# Fitting a nanobody to the edge of a cupin domain

This site on a Bradyrhizobium cupin type-2 domain-containing protein asks a binder to cover nonpolar side chains while also satisfying the polar groups among them. Its strands and loops mix leucine, phenylalanine and proline with threonines, charged residues and exposed backbone.

Target sequence: MKWCLGVLIAGVLISAASAQDSPFRKELKRADLSGTNMEVITSINEIKPGDSSALHVHHGEESFYVVSGGTIELPDGKQVPFPTGTTGINRRDVPHGAFKVVGDKPIVYLSTHIVDKGVPLYDTPK

Starting nanobody: QVQLVESGGGLVQAGGSLRLSCVVSGSVSSLYEIGWYRQAPGKQRELVAAILFTGYKYYVDSVKGRFTISKDNAKKTVYLQMNSLKPEDTADYFCNLLIAGPLSQEVWGQGTQVTVSS

Here is the predicted structure of the unmutated complex.
Amino acid sequence: MKWCLGVLIAGVLISAASAQDSPFRKELKRADLSGTNMEVITSINEIKPGDSSALHVHHGEESFYVVSGGTIELPDGKQVPFPTGTTGINRRDVPHGAFKVVGDKPIVYLSTHIVDKGVPLYDTPK
Amino acid sequence: QVQLVESGGGLVQAGGSLRLSCVVSGSVSSLYEIGWYRQAPGKQRELVAAILFTGYKYYVDSVKGRFTISKDNAKKTVYLQMNSLKPEDTADYFCNLLIAGPLSQEVWGQGTQVTVSS
Repeated sequence: MKWCLGVLIAGVLISAASAQDSPFRKELKRADLSGTNMEVITSINEIKPGDSSALHVHHGEESFYVVSGGTIELPDGKQVPFPTGTTGINRRDVPHGAFKVVGDKPIVYLSTHIVDKGVPLYDTPK
Repeated sequence: QVQLVESGGGLVQAGGSLRLSCVVSGSVSSLYEIGWYRQAPGKQRELVAAILFTGYKYYVDSVKGRFTISKDNAKKTVYLQMNSLKPEDTADYFCNLLIAGPLSQEVWGQGTQVTVSS
């Protein structure tokens, strides 16, 4: 039985939100959404060739804008462009993600989540 | 230029079925989402079902288990099979295409009316 207890606990504070939800997301800003029990989170996301976004949901809406596009591989193996300037909204509890970045450059996108406070930003589809 | 034409609406008794079709004309070479919205009089247009960018199928909770979205790539057609229809499903149904890219182009069809009588 191996018990390196105190050291691991000290590390948790730094990355609880970012380590749990996505290795590709860097949080830029966070604020309460006035008059609600929700919060606003703006992040930059970078997914390098060879890395994959997992299928997930959020408990609120996510608006995104592709800052630097590239090519993705879908679960069926089809490779398609994911162009710079692509904009969309991932709706509350609607599954999204599930793609691999391919080619020679990362895909970078800005995202803003408007989500319920007190729950993980990333969750598994039911 | 991409265009969408819906068909298959009509009058049906509660508990019945309808199949809506959306024919896509033109070429789409970018990643896209395609789906069905509906709008009842005096209400906002709501998403009903969609085939998302990744191929995942979304359904609003009120239609899960009753409606099925599918596509036939050879016919460039997206279908909405609507079973166990309820009066609350009465609405104008619209096909929608969202094409990935700069200025993310959105295309709407003209709509097809579905009326479910009790």

All structures and outcomes described here came from computation, and none was measured in an experiment. Numbering is sequential along each chain, with no antibody scheme applied. Mutations were always in the nanobody, and each mutant was compared with its parent, the best design at that point.

## 1. Y56R

Predicted affinity was far lower with Y56R. In CDR2, the tyrosine had rested against target L55 and P95, whereas the arginine mutant could not be placed with confidence. A flexible, charged side chain probably suited that nonpolar patch poorly.

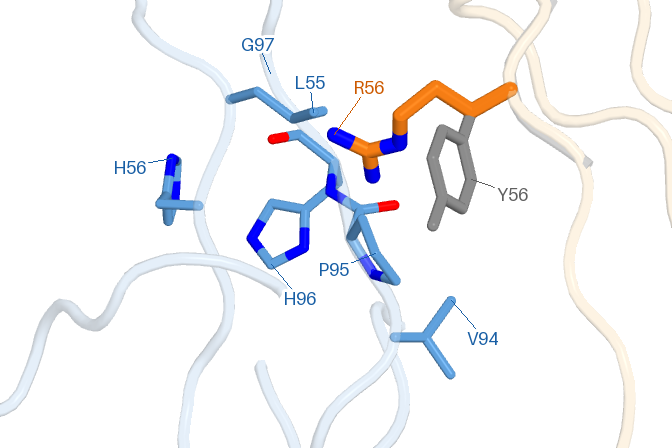
Y56R laid onto the parent's pose near target L55 and P95, with the old side chain gray, the new one orange and target residues blue. These views use one predicted model apiece and draw its polar contacts as dashes; only those that persist from model to model count as bonds in the text.

## 2. T54I and Y56F

Together, T54I and Y56F were expected to hurt. CDR2 residue T54 had grazed target L74, P75, G97 and A98, while Y56 lay on L55 and P95. No reliable pose emerged, and neither mutation could be singled out as the cause.

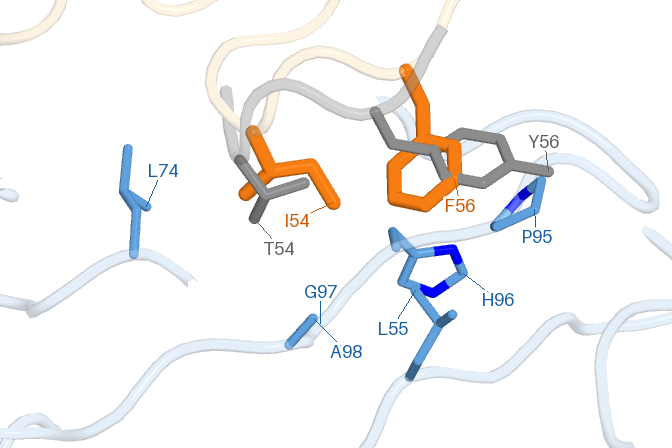
T54I and Y56F beside target L55, L74, P95 and A98.

## 3. L31V

L31V reduced predicted binding. The CDR1 leucine had packed against target V80 and F82, and the mutant's position was uncertain. Valine is shorter and branches next to the backbone, so it may have fitted this pair less well.

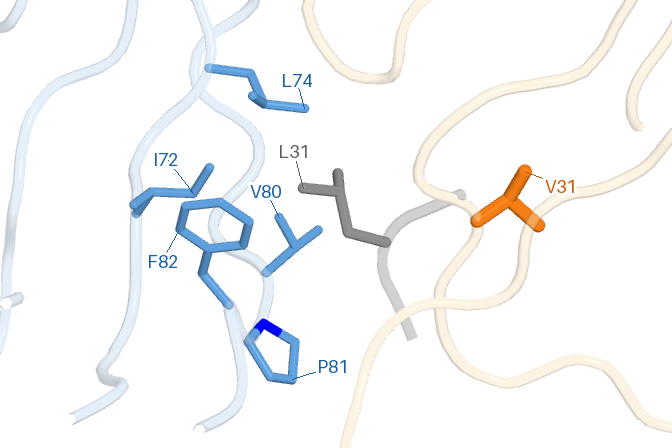
L31V laid onto the parent's pose near target V80 and F82.

## 4. S104T

With S104T, predicted affinity fell. The CDR3 serine had hydrogen-bonded to the backbone of target T87. Threonine retains a hydroxyl, yet no dependable pose was found, suggesting little room for its extra methyl group.

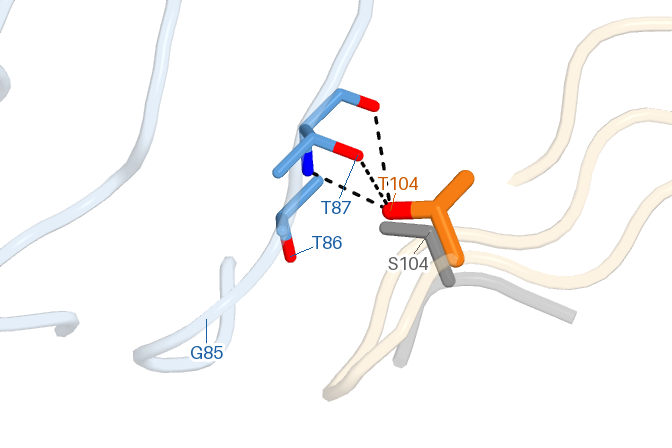
S104T beside target G85, T86 and T87.

## 5. G101Y and S104N

Combining G101Y with S104N lowered predicted affinity. Both CDR3 residues had made hydrogen bonds, G101 through its backbone to target T86 and S104 to the T87 backbone. The mutant had no settled placement, and either larger side chain might have crowded this strand.

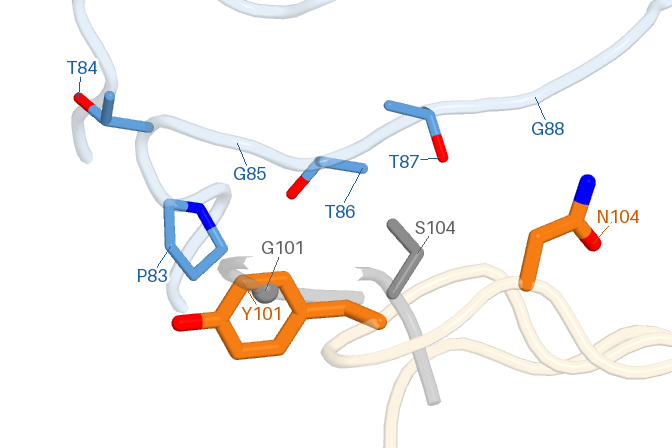
G101Y and S104N near target T86 and T87.

## 6. Y56N and L98S

Predicted binding was greatly reduced by Y56N with L98S. Y56 had covered target L55 and P95, and L98 in CDR3 had brushed T87. Both replacements were smaller and polar, and the pose became unreliable. This fitted a dislike of polarity at 56, although L98S may have contributed.

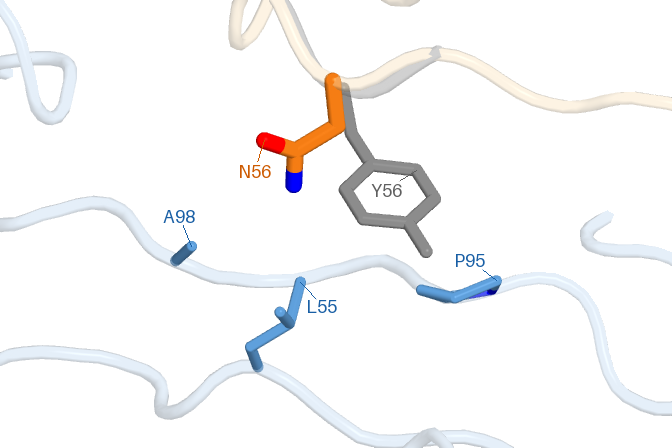
Y56N laid onto the parent's pose near target L55, P95 and A98.

## 7. L52I and Y56I

L52I and Y56I left predicted binding essentially unchanged. In CDR2, I56 still covered target L55 and P95, while I52 kept light contact with V94 and P95 and also reached H96. The pose shifted: nanobody F53 gained packing on target I72 and L74, and Y58 on P95, but L31 left V80, and A100 and G101 lost their contacts with T86. Position 56 apparently did not require a ring.

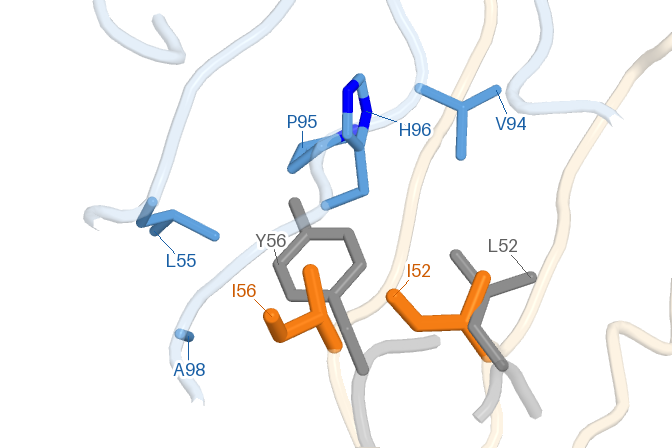
Y56I and L52I near target L55, V94 and P95.

## 8. L31I

L31I was expected to hurt. Leucine's packing on target V80 and F82 gave way to an uncertain pose. Since isoleucine matches leucine in size, side-chain shape probably mattered here, consistent with the valine result.

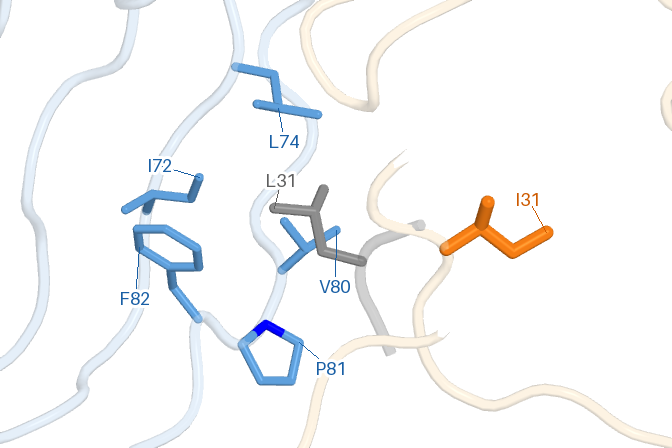
L31I laid onto the parent's pose near target V80 and F82.

## 9. L52D and Y56A

Predicted affinity stayed about level with L52D and Y56A. Both new residues only skimmed target P95, giving up the packing at 56. In a shifted pose, nanobody E33 formed a salt bridge with target R91, F53 packed on L74 and Y58 on D93, perhaps compensating. Contacts with target V80 and T86 were again lost.

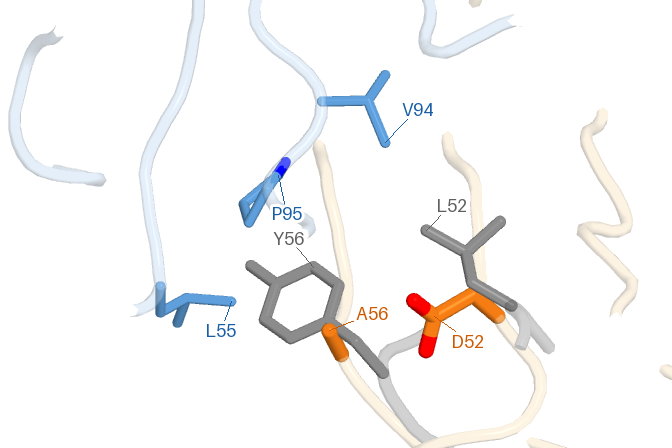
Y56A and L52D near target L55, V94 and P95.

## 10. F53Y and A100V

F53Y with A100V made no clear difference to predicted binding. Position 53 in CDR2 stayed lightly engaged, trading target F64 for N90 while keeping L74. V100 only brushed T86 and T87, where alanine had packed on T86. Nanobody G101 exchanged its T86 hydrogen bond for one to the T87 backbone, and P102 settled onto target P83 and G85. The parent was retained.

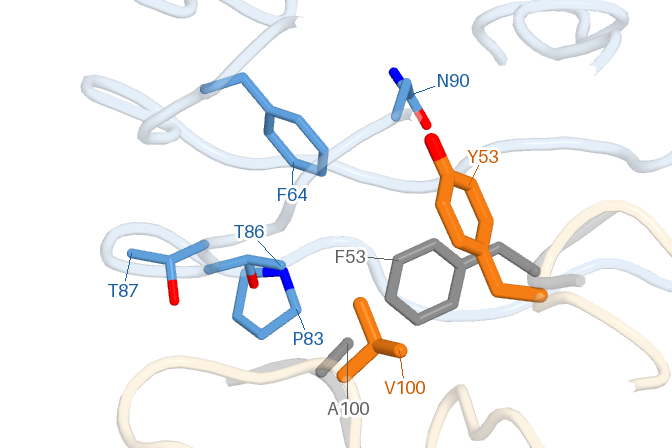
F53Y and A100V with target F64, T86, T87 and N90.

## 11. Y56F, A100T and P102V

Predicted binding improved with Y56F, A100T and P102V, making this mutant the parent. F56 kept target L55 and exchanged P95 for P75 and A98, nonpolar surroundings that plausibly suited a ring without a hydroxyl. In CDR3, T100 lightly touched target F64, F82, T86 and T87, and V102 skimmed P83 through T86.

As the pose moved, nanobody F53, T54 and Y58 gained packing on target L74, P75 and P95 respectively, while G101 lost its T86 bond. No single mutation could claim the gain, but Y56F's presence cast some suspicion on T54I in mutant 2.

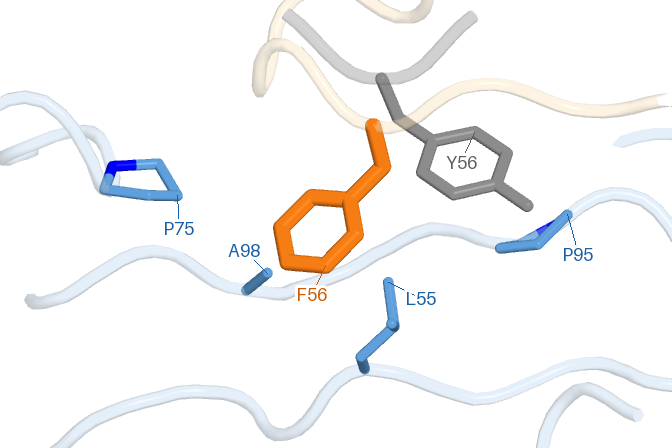
Y56F among target L55, P75, P95 and A98.

## 12. E33D

E33D raised predicted affinity and was carried forward. Neither acid at this CDR1 position touched the target consistently. Elsewhere, nanobody D61 gained a salt bridge with target K126, and T100 packed on F82. The shorter side chain therefore seemed to act indirectly.

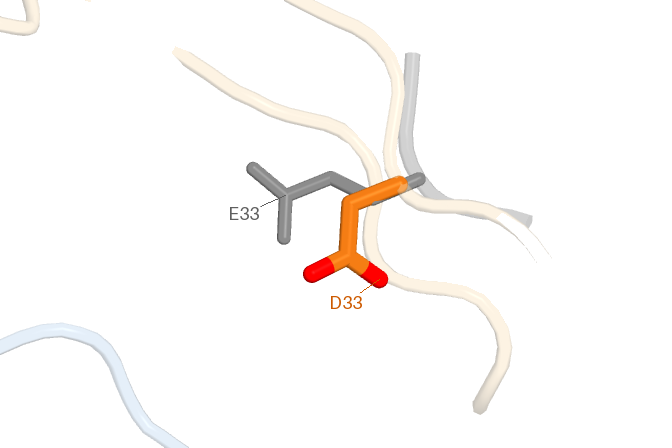
E33D, with no target residue close enough to draw.

## 13. T100I and V102P

The pair T100I and V102P was expected to hurt. T100 had packed on target F64 and F82, but isoleucine only grazed F82 and T86. Proline kept valine's contact with G85 and added P83. The looser fit at 100 was a plausible cause, though it was not isolated.

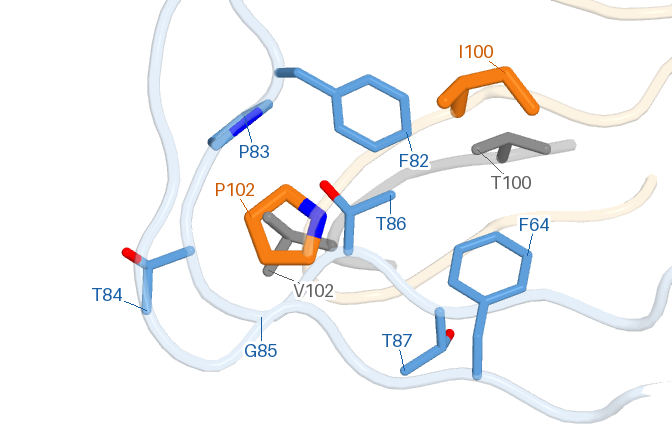
V102P and T100I near target F64, F82, P83 and G85.

## 14. V28I and L103N

Predicted affinity was higher with V28I and L103N, and both were kept. Neither position, in CDR1 and CDR3 respectively, made lasting target contact before or after, and nanobody V102 lost its packing on target G85. The contacts did not explain this gain.

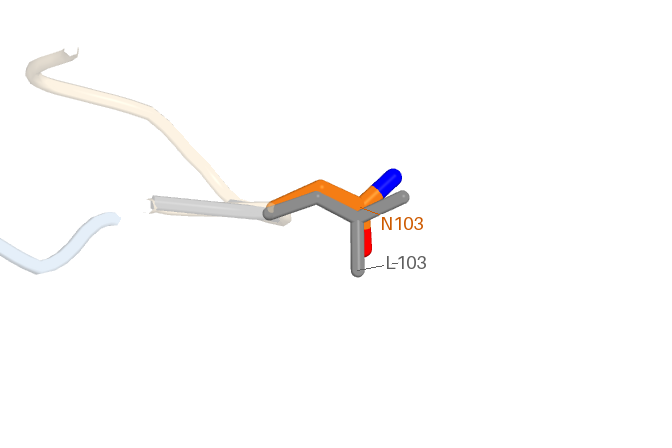
L103N, with no target residue near enough to show.

## 15. L31P and S104K

L31P and S104K sharply reduced predicted binding. L31 had rested on target V80 and F82, and S104 had lightly touched T87. The mutant had no trustworthy pose. Proline restricts the backbone and lysine adds length and charge, so either could have disturbed an already sensitive position.

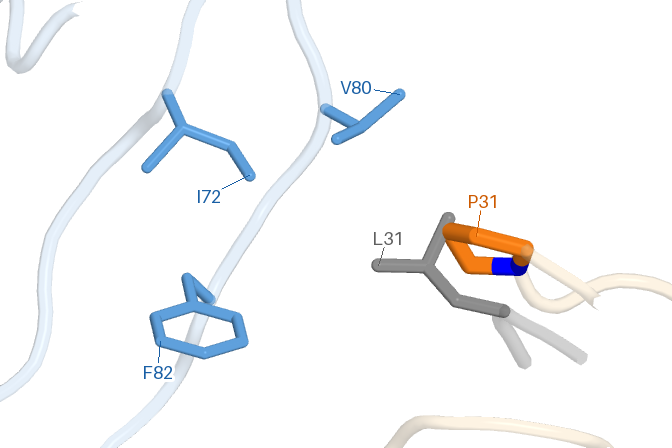
L31P near target I72, V80 and F82.

## 16. L52T and K57Y

L52T with K57Y was expected to help, and this mutant became the parent. Leucine's packing on target V94 and P95 eased to a light touch with threonine. Y57 brushed P95, whereas the lysine had made no steady contact. Nanobody F56 gained packing on P95 as Y58 lost it. CDR2 may have settled better around this proline, but the two effects could not be separated.

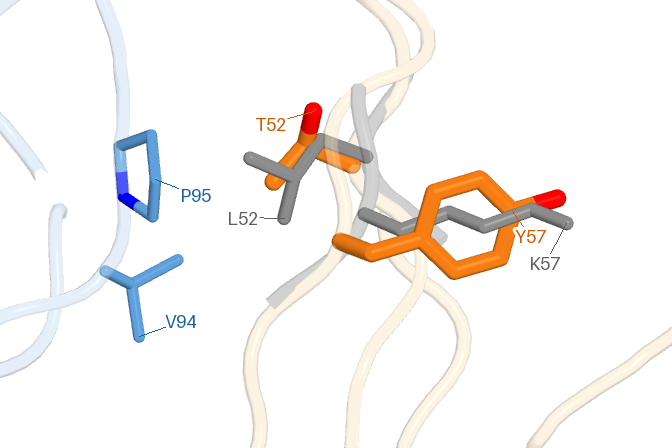
L52T and K57Y beside target V94 and P95.

## 17. F53Y and Y58F

Predicted binding was about the same after F53Y and Y58F, so the parent stood. Ring 53 still packed on target L74, and ring 58 on D93 and V94, suggesting that the hydroxyls mattered little. At target T87, the nanobody's G101 backbone gained a hydrogen bond while S104 lost one.

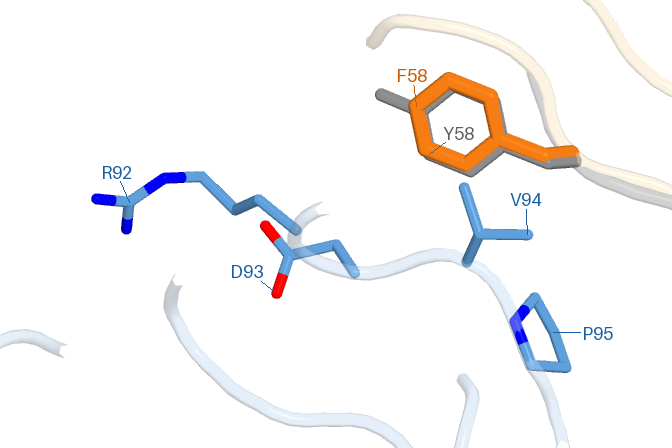
Y58F beside target R92, D93, V94 and P95.

## What the predictions favor at this site

Mutant 16 was the best design, carrying V28I, E33D, L52T, Y56F, K57Y, A100T, P102V and L103N. Its predicted binding was far better than the start's, with a confidently modelled interface.

Final nanobody: QVQLVESGGGLVQAGGSLRLSCVVSGSISSLYDIGWYRQAPGKQRELVAAITFTGFYYYVDSVKGRFTISKDNAKKTVYLQMNSLKPEDTADYFCNLLITGVNSQEVWGQGTQVTVSS

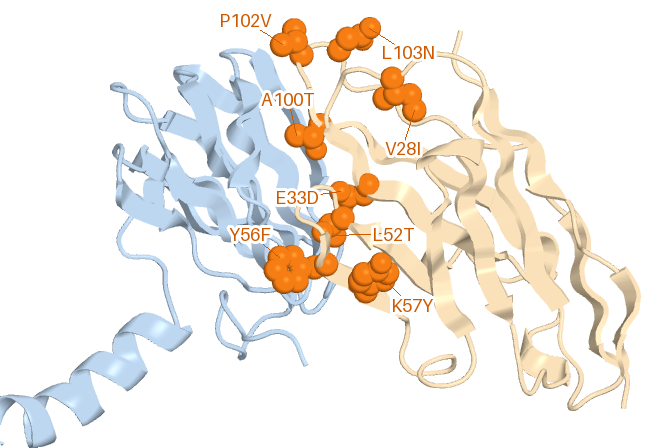
The final complex, with the target pale blue, the nanobody pale orange and side chains differing from the start as orange spheres.

The predictions favored nonpolar cover from CDR1 and CDR2: leucine at 31 on target V80 and F82, and phenylalanine at 56 on L55, P95 and A98. Aromatic rings at 53 and 58 covered target L74 and D93/V94, with or without hydroxyls, while T54 rested on P75.

In CDR3, compact residues suited the target strand: T100 packed on F64 and F82, and G101 and S104 hydrogen-bonded to T87. Nanobody L98 lay against target I89 and R91, and that arginine also formed a salt bridge with E106 and a hydrogen bond with framework Y37, two residues never varied.

The predictions argued against replacing L31, even conservatively, enlarging S104 or putting arginine at 56. Asparagine at 56, isoleucine at 54 or 100, serine at 98 and tyrosine at 101 also warranted caution, although each was tried only alongside another mutation.